Target, the glycan binding protein Y3-like domain-containing protein from Mycena (possibly a single domain of it): MLSTSLLRLGALAVLIAPTFGQSVTCISSGVTGDCSAFTTTFCSSSISVLWAQIAIGNSISACFATGVENLKCDLTAINTRDNGDTSPPSIPNCESLLSTVAAECPMGGSGVVAGEYTFTADPNSGVCHGPLGD

Starting binder, a 114-residue nanobody: QVQLQESGGGLVQAGGSLRLSCAASGSSGSPYILGWYRQAPGKQREFVAISFRKFTFPAGSVKGRFTISRDNAKNTVYLQMNSLEPEDTAVYYCNVKQGGRAYWGQGTQVTVSA

The site is built largely from target strands, with Thr76, Ile78, Thr118 and Thr120 offering an uncharged surface, Lys72, Asp74 and Asp122 supplying charges, and loops adding Ile27, Ile56 and Thr80. Numbering runs sequentially along each chain and follows no antibody scheme. Every structure and outcome here is computed, and none is measured.

The binder engages mainly through CDR2. Its Phe52, Phe55 and Phe57 provide packing, while its Arg53 and Lys54 pair with target Asp74 and Asp122, respectively. Its framework residues Tyr37 and Phe47 meet target Ile56, and Lys97 of CDR3 rests against target Gly57 and Asn58. Each mutant is made from the incumbent, the best design so far, and compared with it.

## Mutant 1: S28T/K54R

Once S28T/K54R is in the sequence, predicted affinity is about unchanged. Binder position 28, in CDR1, makes no lasting contact as either serine or threonine. Like the lysine, Arg54 lies against target Ile27, hydrogen bonds to the Met107 backbone and forms a salt bridge with Asp122, and it also reaches the target's Ser29 backbone. Binder Arg53 is no longer close to the positive charge of target Lys72, but the starting design stays.

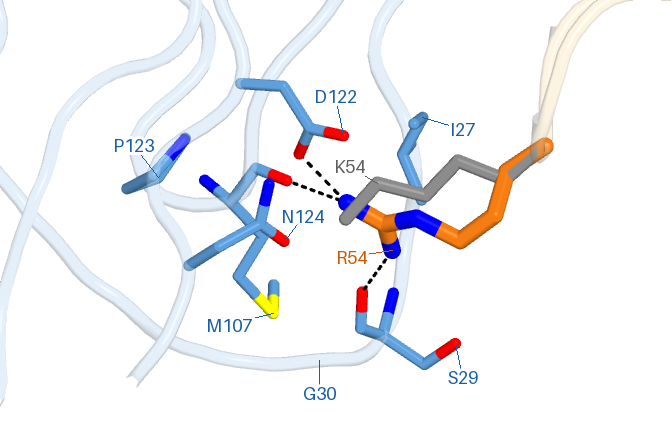
K54R near target Ile27, Ser29, Met107 and Asp122, with the old side chain gray, the new one orange and target residues blue. Each close-up shows one of several predicted models, with close polar atoms joined by dashes; the description keeps to bonds found in a majority of the models.

## Mutant 2: K54R

Were the binder to take on K54R alone, we would expect essentially no change in binding. The guanidinium offers more hydrogen bond donors than lysine's amine, and again adds the target Ser29 backbone to the existing contacts. That bond brings no evident benefit in this background, and the mutation is set aside.

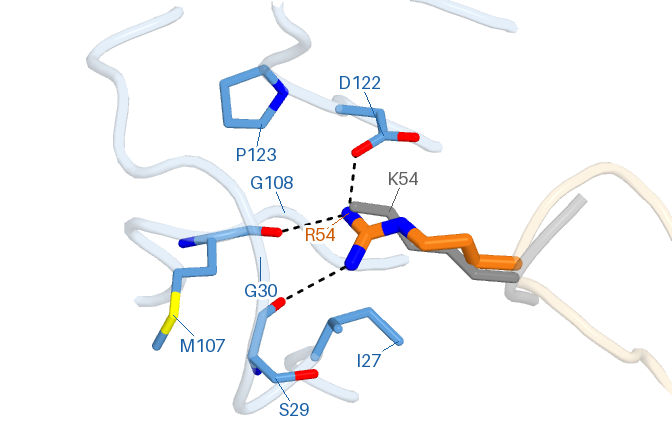
K54R beside target Ile27, Ser29, Met107 and Asp122.

## Mutant 3: F57L

Set against the incumbent, F57L is predicted to bind worse. Binder Phe57 spans target Ile78, Thr118 and Thr120, and with leucine there the complex cannot be placed reliably. Reduced coverage of that surface may be the cost in this sequence, though there are no trustworthy new contacts to confirm it.

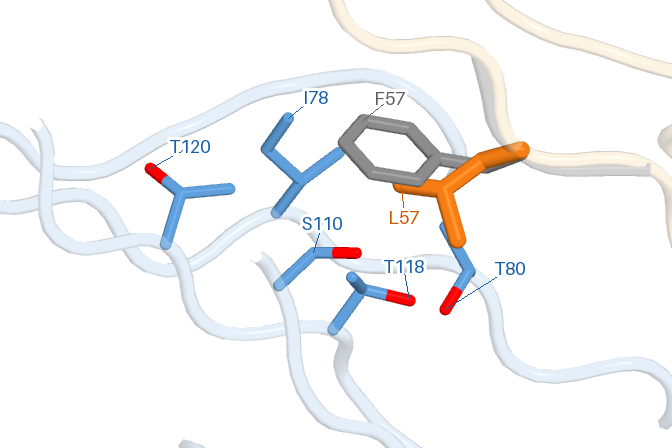
F57L laid onto the earlier design's pose, with target Ile78, Thr118 and Thr120.

## Mutant 4: F52I

The F52I change badly hurts predicted binding. The binder's Phe52 ring lies on target Thr76 and Ile78, whereas the isoleucine mutant finds no convincing pose. The starting loop may depend on a broad, flat contact that a smaller, β-branched side chain cannot supply.

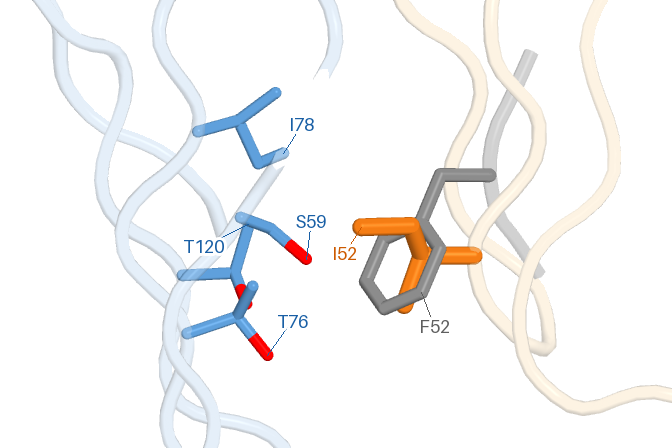
F52I with target Ser59, Thr76, Ile78 and Thr120.

## Mutant 5: F52T/F57L

For F52T/F57L, the computed verdict is a severely impaired binder. Both rings that contact target Ile78 are removed, one in favor of a small polar residue, and the binding geometry becomes uncertain. Lost nonpolar packing is a plausible cause, although the threonine is not tested alone.

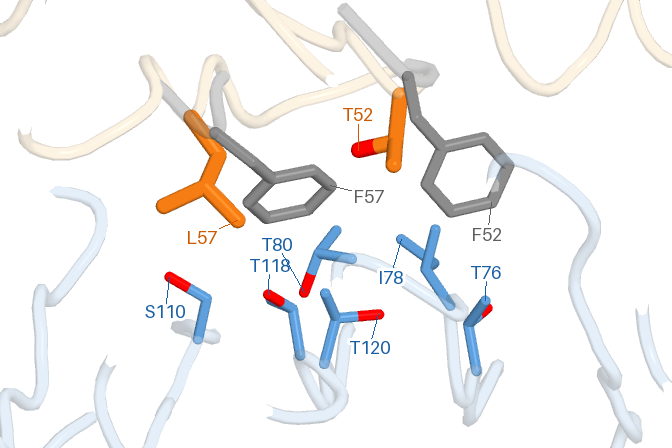
F52T/F57L against target Thr76, Ile78, Thr118 and Thr120.

## Mutant 6: F57W

With F57W in the sequence, affinity is expected to be far lower. Tryptophan keeps binder position 57 aromatic, yet no dependable pose emerges. The indole may be too bulky for the space phenylalanine occupies over target Ile78, Thr118 and Thr120.

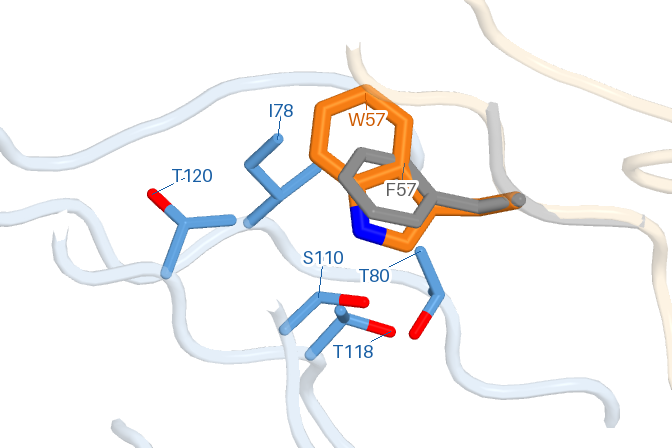
F57W superposed on the earlier design's pose, near target Ile78, Thr118 and Thr120.

## Mutant 7: R53Q/F57Y

Were the binder to adopt R53Q/F57Y, the predicted result would be a large loss of binding. Binder Arg53 sits near target Lys72 but pairs with Asp74, so glutamine removes a salt bridge along with any repulsion. Tyrosine adds a hydroxyl to the ring that lay against target Ile78. The mutant has no reliable pose, and either mutation could be responsible.

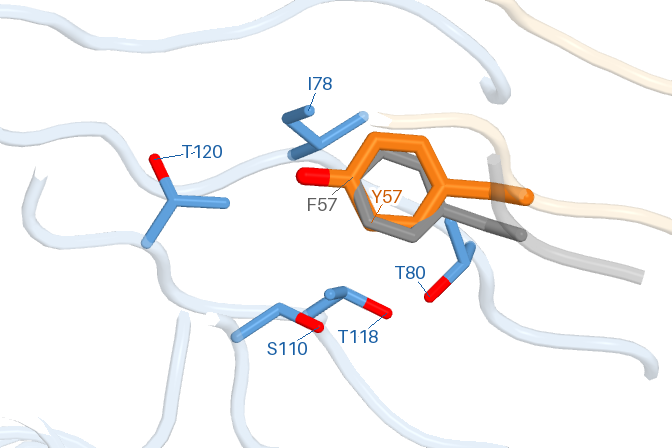
F57Y beside target Ile78, Thr118 and Thr120.

## Mutant 8: F52S/F55H

Compared with the incumbent, F52S/F55H has far worse modelled binding. Binder Phe55 normally nestles among target Ile27, Gly109, Ser110, Thr120 and Asp122. Histidine makes that ring smaller and more polar, while serine removes the ring at binder position 52 altogether. No credible arrangement remains, probably because too much hydrophobic surface goes at once.

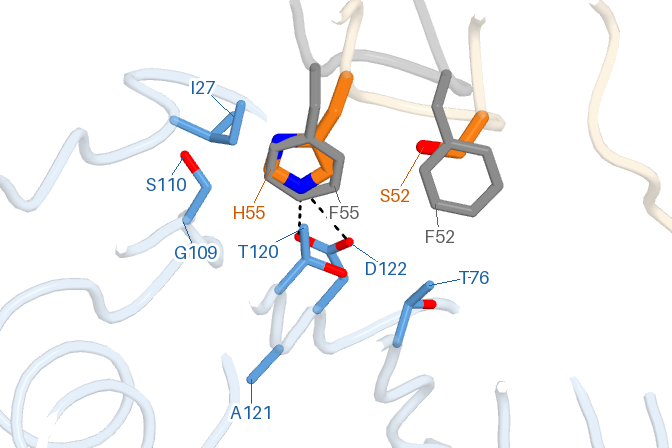
F52S/F55H among target Ile27, Thr76, Gly109, Thr120 and Asp122.

## Mutant 9: K54R/F57L

The K54R/F57L change greatly helps predicted binding, and this mutant becomes the incumbent. Binder Arg54 keeps the contacts with target Ile27, Met107 and Asp122 and adds the Ser29 backbone bond. Binder Leu57 packs only against target Thr118, giving up Ile78 and Thr120.

Singly, K54R is neutral and F57L is harmful, so the gain belongs to the pair. Perhaps the smaller leucine lets the loop settle where arginine's extra bond pays off, but the contacts alone do not explain the coupling.

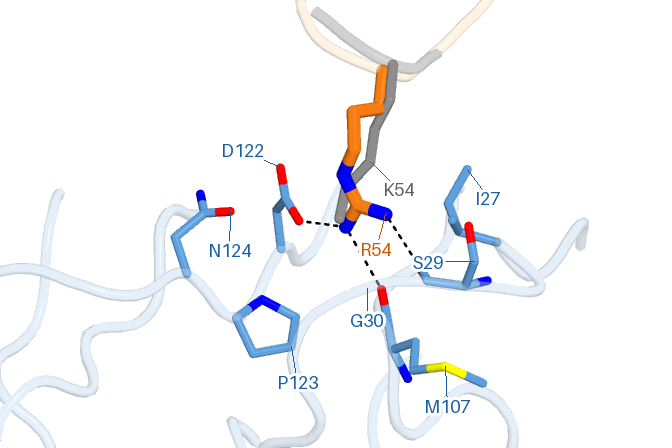
K54R with target Ile27, Ser29, Met107 and Asp122.

## Mutant 10: R54L/L57Y

The prediction for R54L/L57Y is a much weaker binder. Leucine cannot reproduce Arg54's salt bridge to target Asp122 or its bonds to the target backbone, and tyrosine puts a large ring where Leu57 met target Thr118. Both could matter, and the uncertain pose does not help separate them.

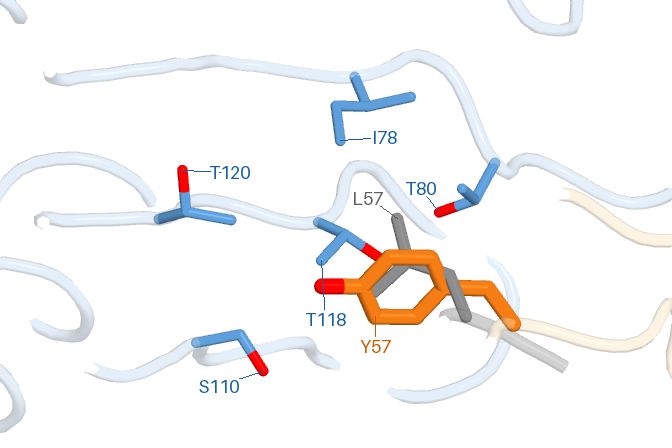
L57Y near target Ile78, Thr118 and Thr120.

## Mutant 11: F52I

Once F52I is placed in the K54R/F57L background, computed affinity stays about the same, so the incumbent keeps Phe52. Isoleucine holds on to target Ile78 but loses Thr76, while binder Arg53 gains a salt bridge to target Asp134. The same mutation is very damaging in the starting design. The revised loop may depend less on this ring, or the new salt bridge may compensate.

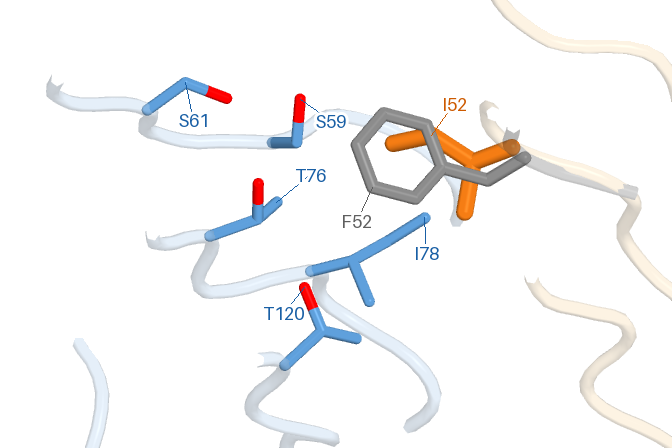
F52I beside target Thr76, Ile78 and Thr120.

## Mutant 12: I50N

Taking on I50N would be expected to weaken binding. Binder Ile50 only grazes target Gly57, Ile78 and Thr80, and asparagine brushes Thr80 and Thr118, yet the pose shifts. Binder Ile33 gains packing with target Gly57 and Thr80, and binder Tyr37 bonds to target Asp82. In exchange, the binder's Phe47, Phe52 and Arg53 lose packing against target Thr80, Thr76 and Asp74, respectively. The isoleucine may therefore help position its neighbors.

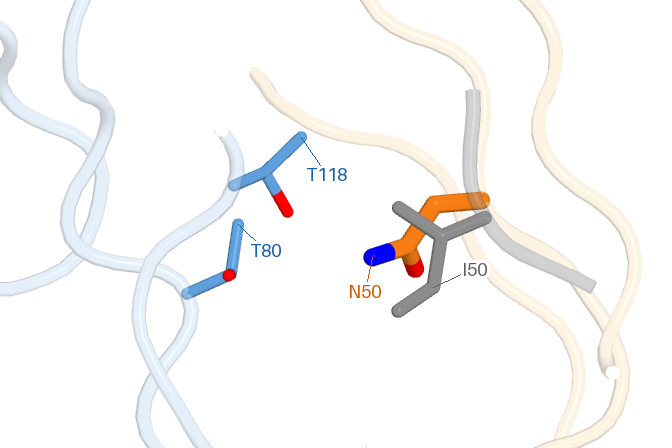
I50N near target Thr80 and Thr118, with the old binder laid onto the new pose.

## Mutant 13: F52L/K97L

Next to the incumbent, F52L/K97L is predicted to bind far worse. The binder moves, with residue 52 leaving target Thr76 and Ile78 for Ile27 and Thr120. Its Leu97 keeps the lysine's contact with target Asn58 and adds Ile78. The framework gains some packing, but binder Arg53 loses its salt bridge to target Asp74, and binder Arg54 comes off target Ile27. The new contacts seem a poor trade for the CDR2 arrangement.

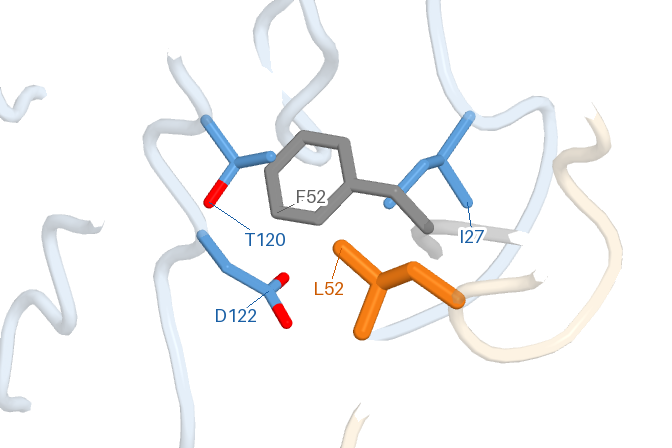
F52L near target Ile27, Thr120 and Asp122, with the old binder superposed on the new pose.

## Mutant 14: I33L/L57F

The I33L/L57F change hurts modelled binding. Binder residue 33 skims the target around Gly57 and Ser59 as either isoleucine or leucine. The restored Phe57 covers target Ile78, Ser110, Thr118 and Thr120, more than leucine does, so broader contact is no guarantee of improvement. The result fits the earlier preference for Leu57 alongside Arg54, although I33L may contribute.

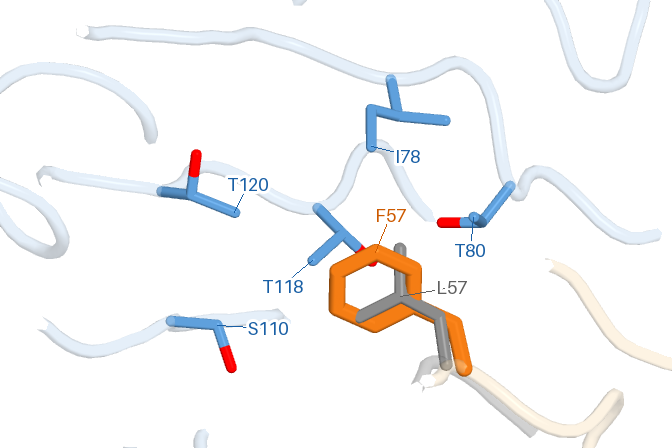
L57F against target Ile78, Ser110, Thr118 and Thr120.

## Mutant 15: Y32F/F52Y

On Y32F/F52Y, the computed verdict is a far poorer binder. Binder residue 32, which hydrogen bonds to target Ser61, loses its hydroxyl, while the ring lying on target Thr76 and Ile78 gains one. A lost bond or the cost of burying a polar group could explain this, but the pose is too uncertain to say.

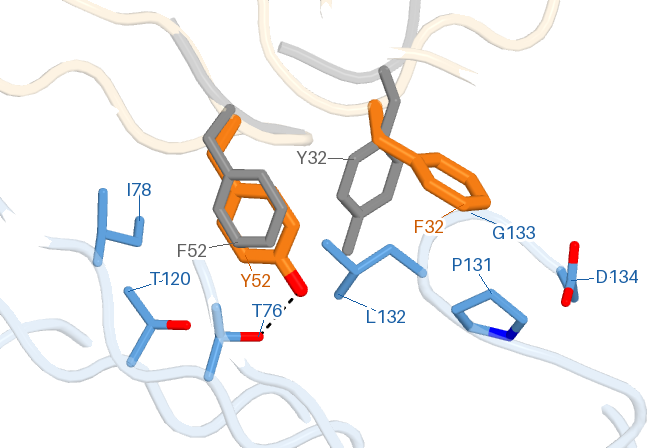
Y32F/F52Y with target Thr76, Ile78, Thr120 and Pro131 through Asp134.

## Mutant 16: Q98L/A102D

Once Q98L/A102D is in the sequence, predicted affinity is higher, and both CDR3 mutations join the incumbent. Binder position 98 has no persistent target contact before or after. Binder Asp102 just reaches target Asn58, where alanine had no steady partner. Such slight contact does not explain the gain, which might arise from the shape or charge of CDR3 and cannot be assigned to either mutation.

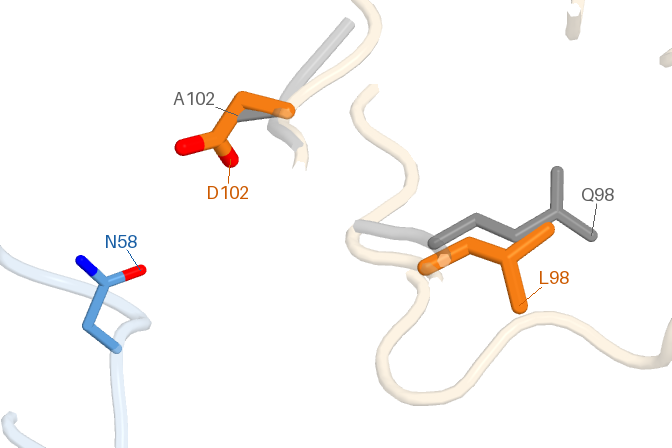
Q98L/A102D with target Asn58.

## Mutant 17: F52L/R54L

Were the binder to acquire F52L/R54L, we would expect a large loss of binding. Leucine at 54 cannot bond to target Asp122 or the Ser29 and Met107 backbone as arginine does, and leucine at 52 replaces the ring on target Thr76 and Ile78. No clear pose is found. Both mutants containing R54L fare badly, which suggests those polar contacts matter, though neither isolates it.

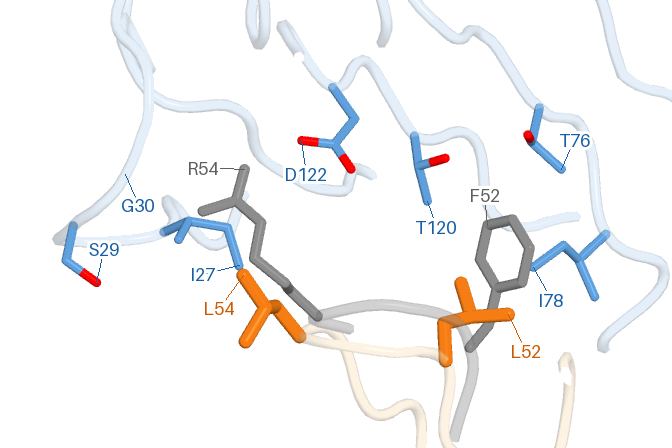
F52L/R54L laid onto the earlier design's pose, with target Ile27, Ser29, Thr76, Ile78 and Asp122.

## Mutant 18: I33Q

Judged against the incumbent, I33Q is predicted to bind better, and it is kept. Where isoleucine only brushes target Gly57 and Ser59, the glutamine amide hydrogen bonds to the Gly57 backbone. Binder Arg53 loses packing against target Asp74, as does binder Lys97 against target Gly57 and Asn58. Turning a marginal nonpolar contact into a directed polar one appears to outweigh those losses.

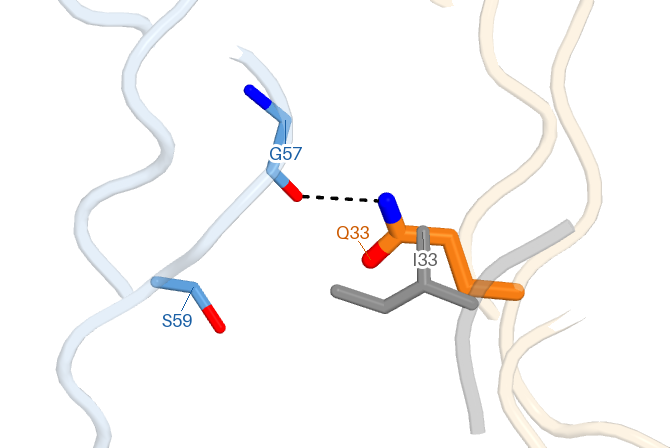
I33Q beside target Gly57 and Ser59.

## What this target wants

The best design overall is mutant 18, which carries I33Q/K54R/F57L/Q98L/A102D. It is predicted to bind far better than the start, with a confidently modelled interface.

Final sequence: QVQLQESGGGLVQAGGSLRLSCAASGSSGSPYQLGWYRQAPGKQREFVAISFRRFTLPAGSVKGRFTISRDNAKNTVYLQMNSLEPEDTAVYYCNVKLGGRDYWGQGTQVTVSA

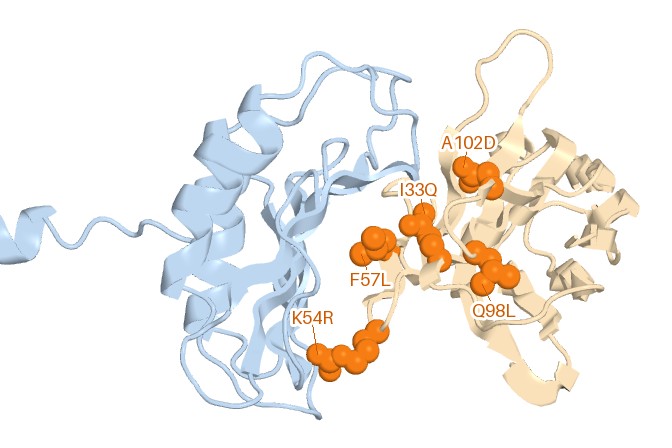
The whole final complex, with the target pale blue, the binder pale orange and the side chains that differ from the start as orange spheres.

The predictions favor a CDR2 that combines nonpolar packing with positive charge. The binder's Phe52 covers target Thr76 and Ile78, its Phe55 lies among target Ile27, Gly109, Thr120 and Asp122, and its Leu57 meets target Thr118. Its Arg53 pairs with target Asp74 and Asp122 despite the nearby Lys72, while its Arg54 engages target Asp122 and the Ser29 and Met107 backbone. Arg54 and Leu57 are favored as a pair, since neither improves the starting binder alone.

Around that core, the models keep binder Phe47 on target Ile56 and Thr80, and favor polar side chains for hydrogen bonding: binder Gln33, Lys63 and Lys97 reach the target's Gly57 backbone, Ser23 and Asn58, respectively. Binder Leu98 and Asp102 are favored together for reasons that remain unclear.

The predictions argue against tryptophan at binder position 57 and asparagine at 50. On the weaker evidence of double mutants, they also discourage tyrosine at 57, leucine at 52, polar replacements at 52 or 55, and removing the charge at 53, 54 or 97. Phenylalanine remains the safest choice at 52, with isoleucine tolerated only once Arg54 and Leu57 are in place.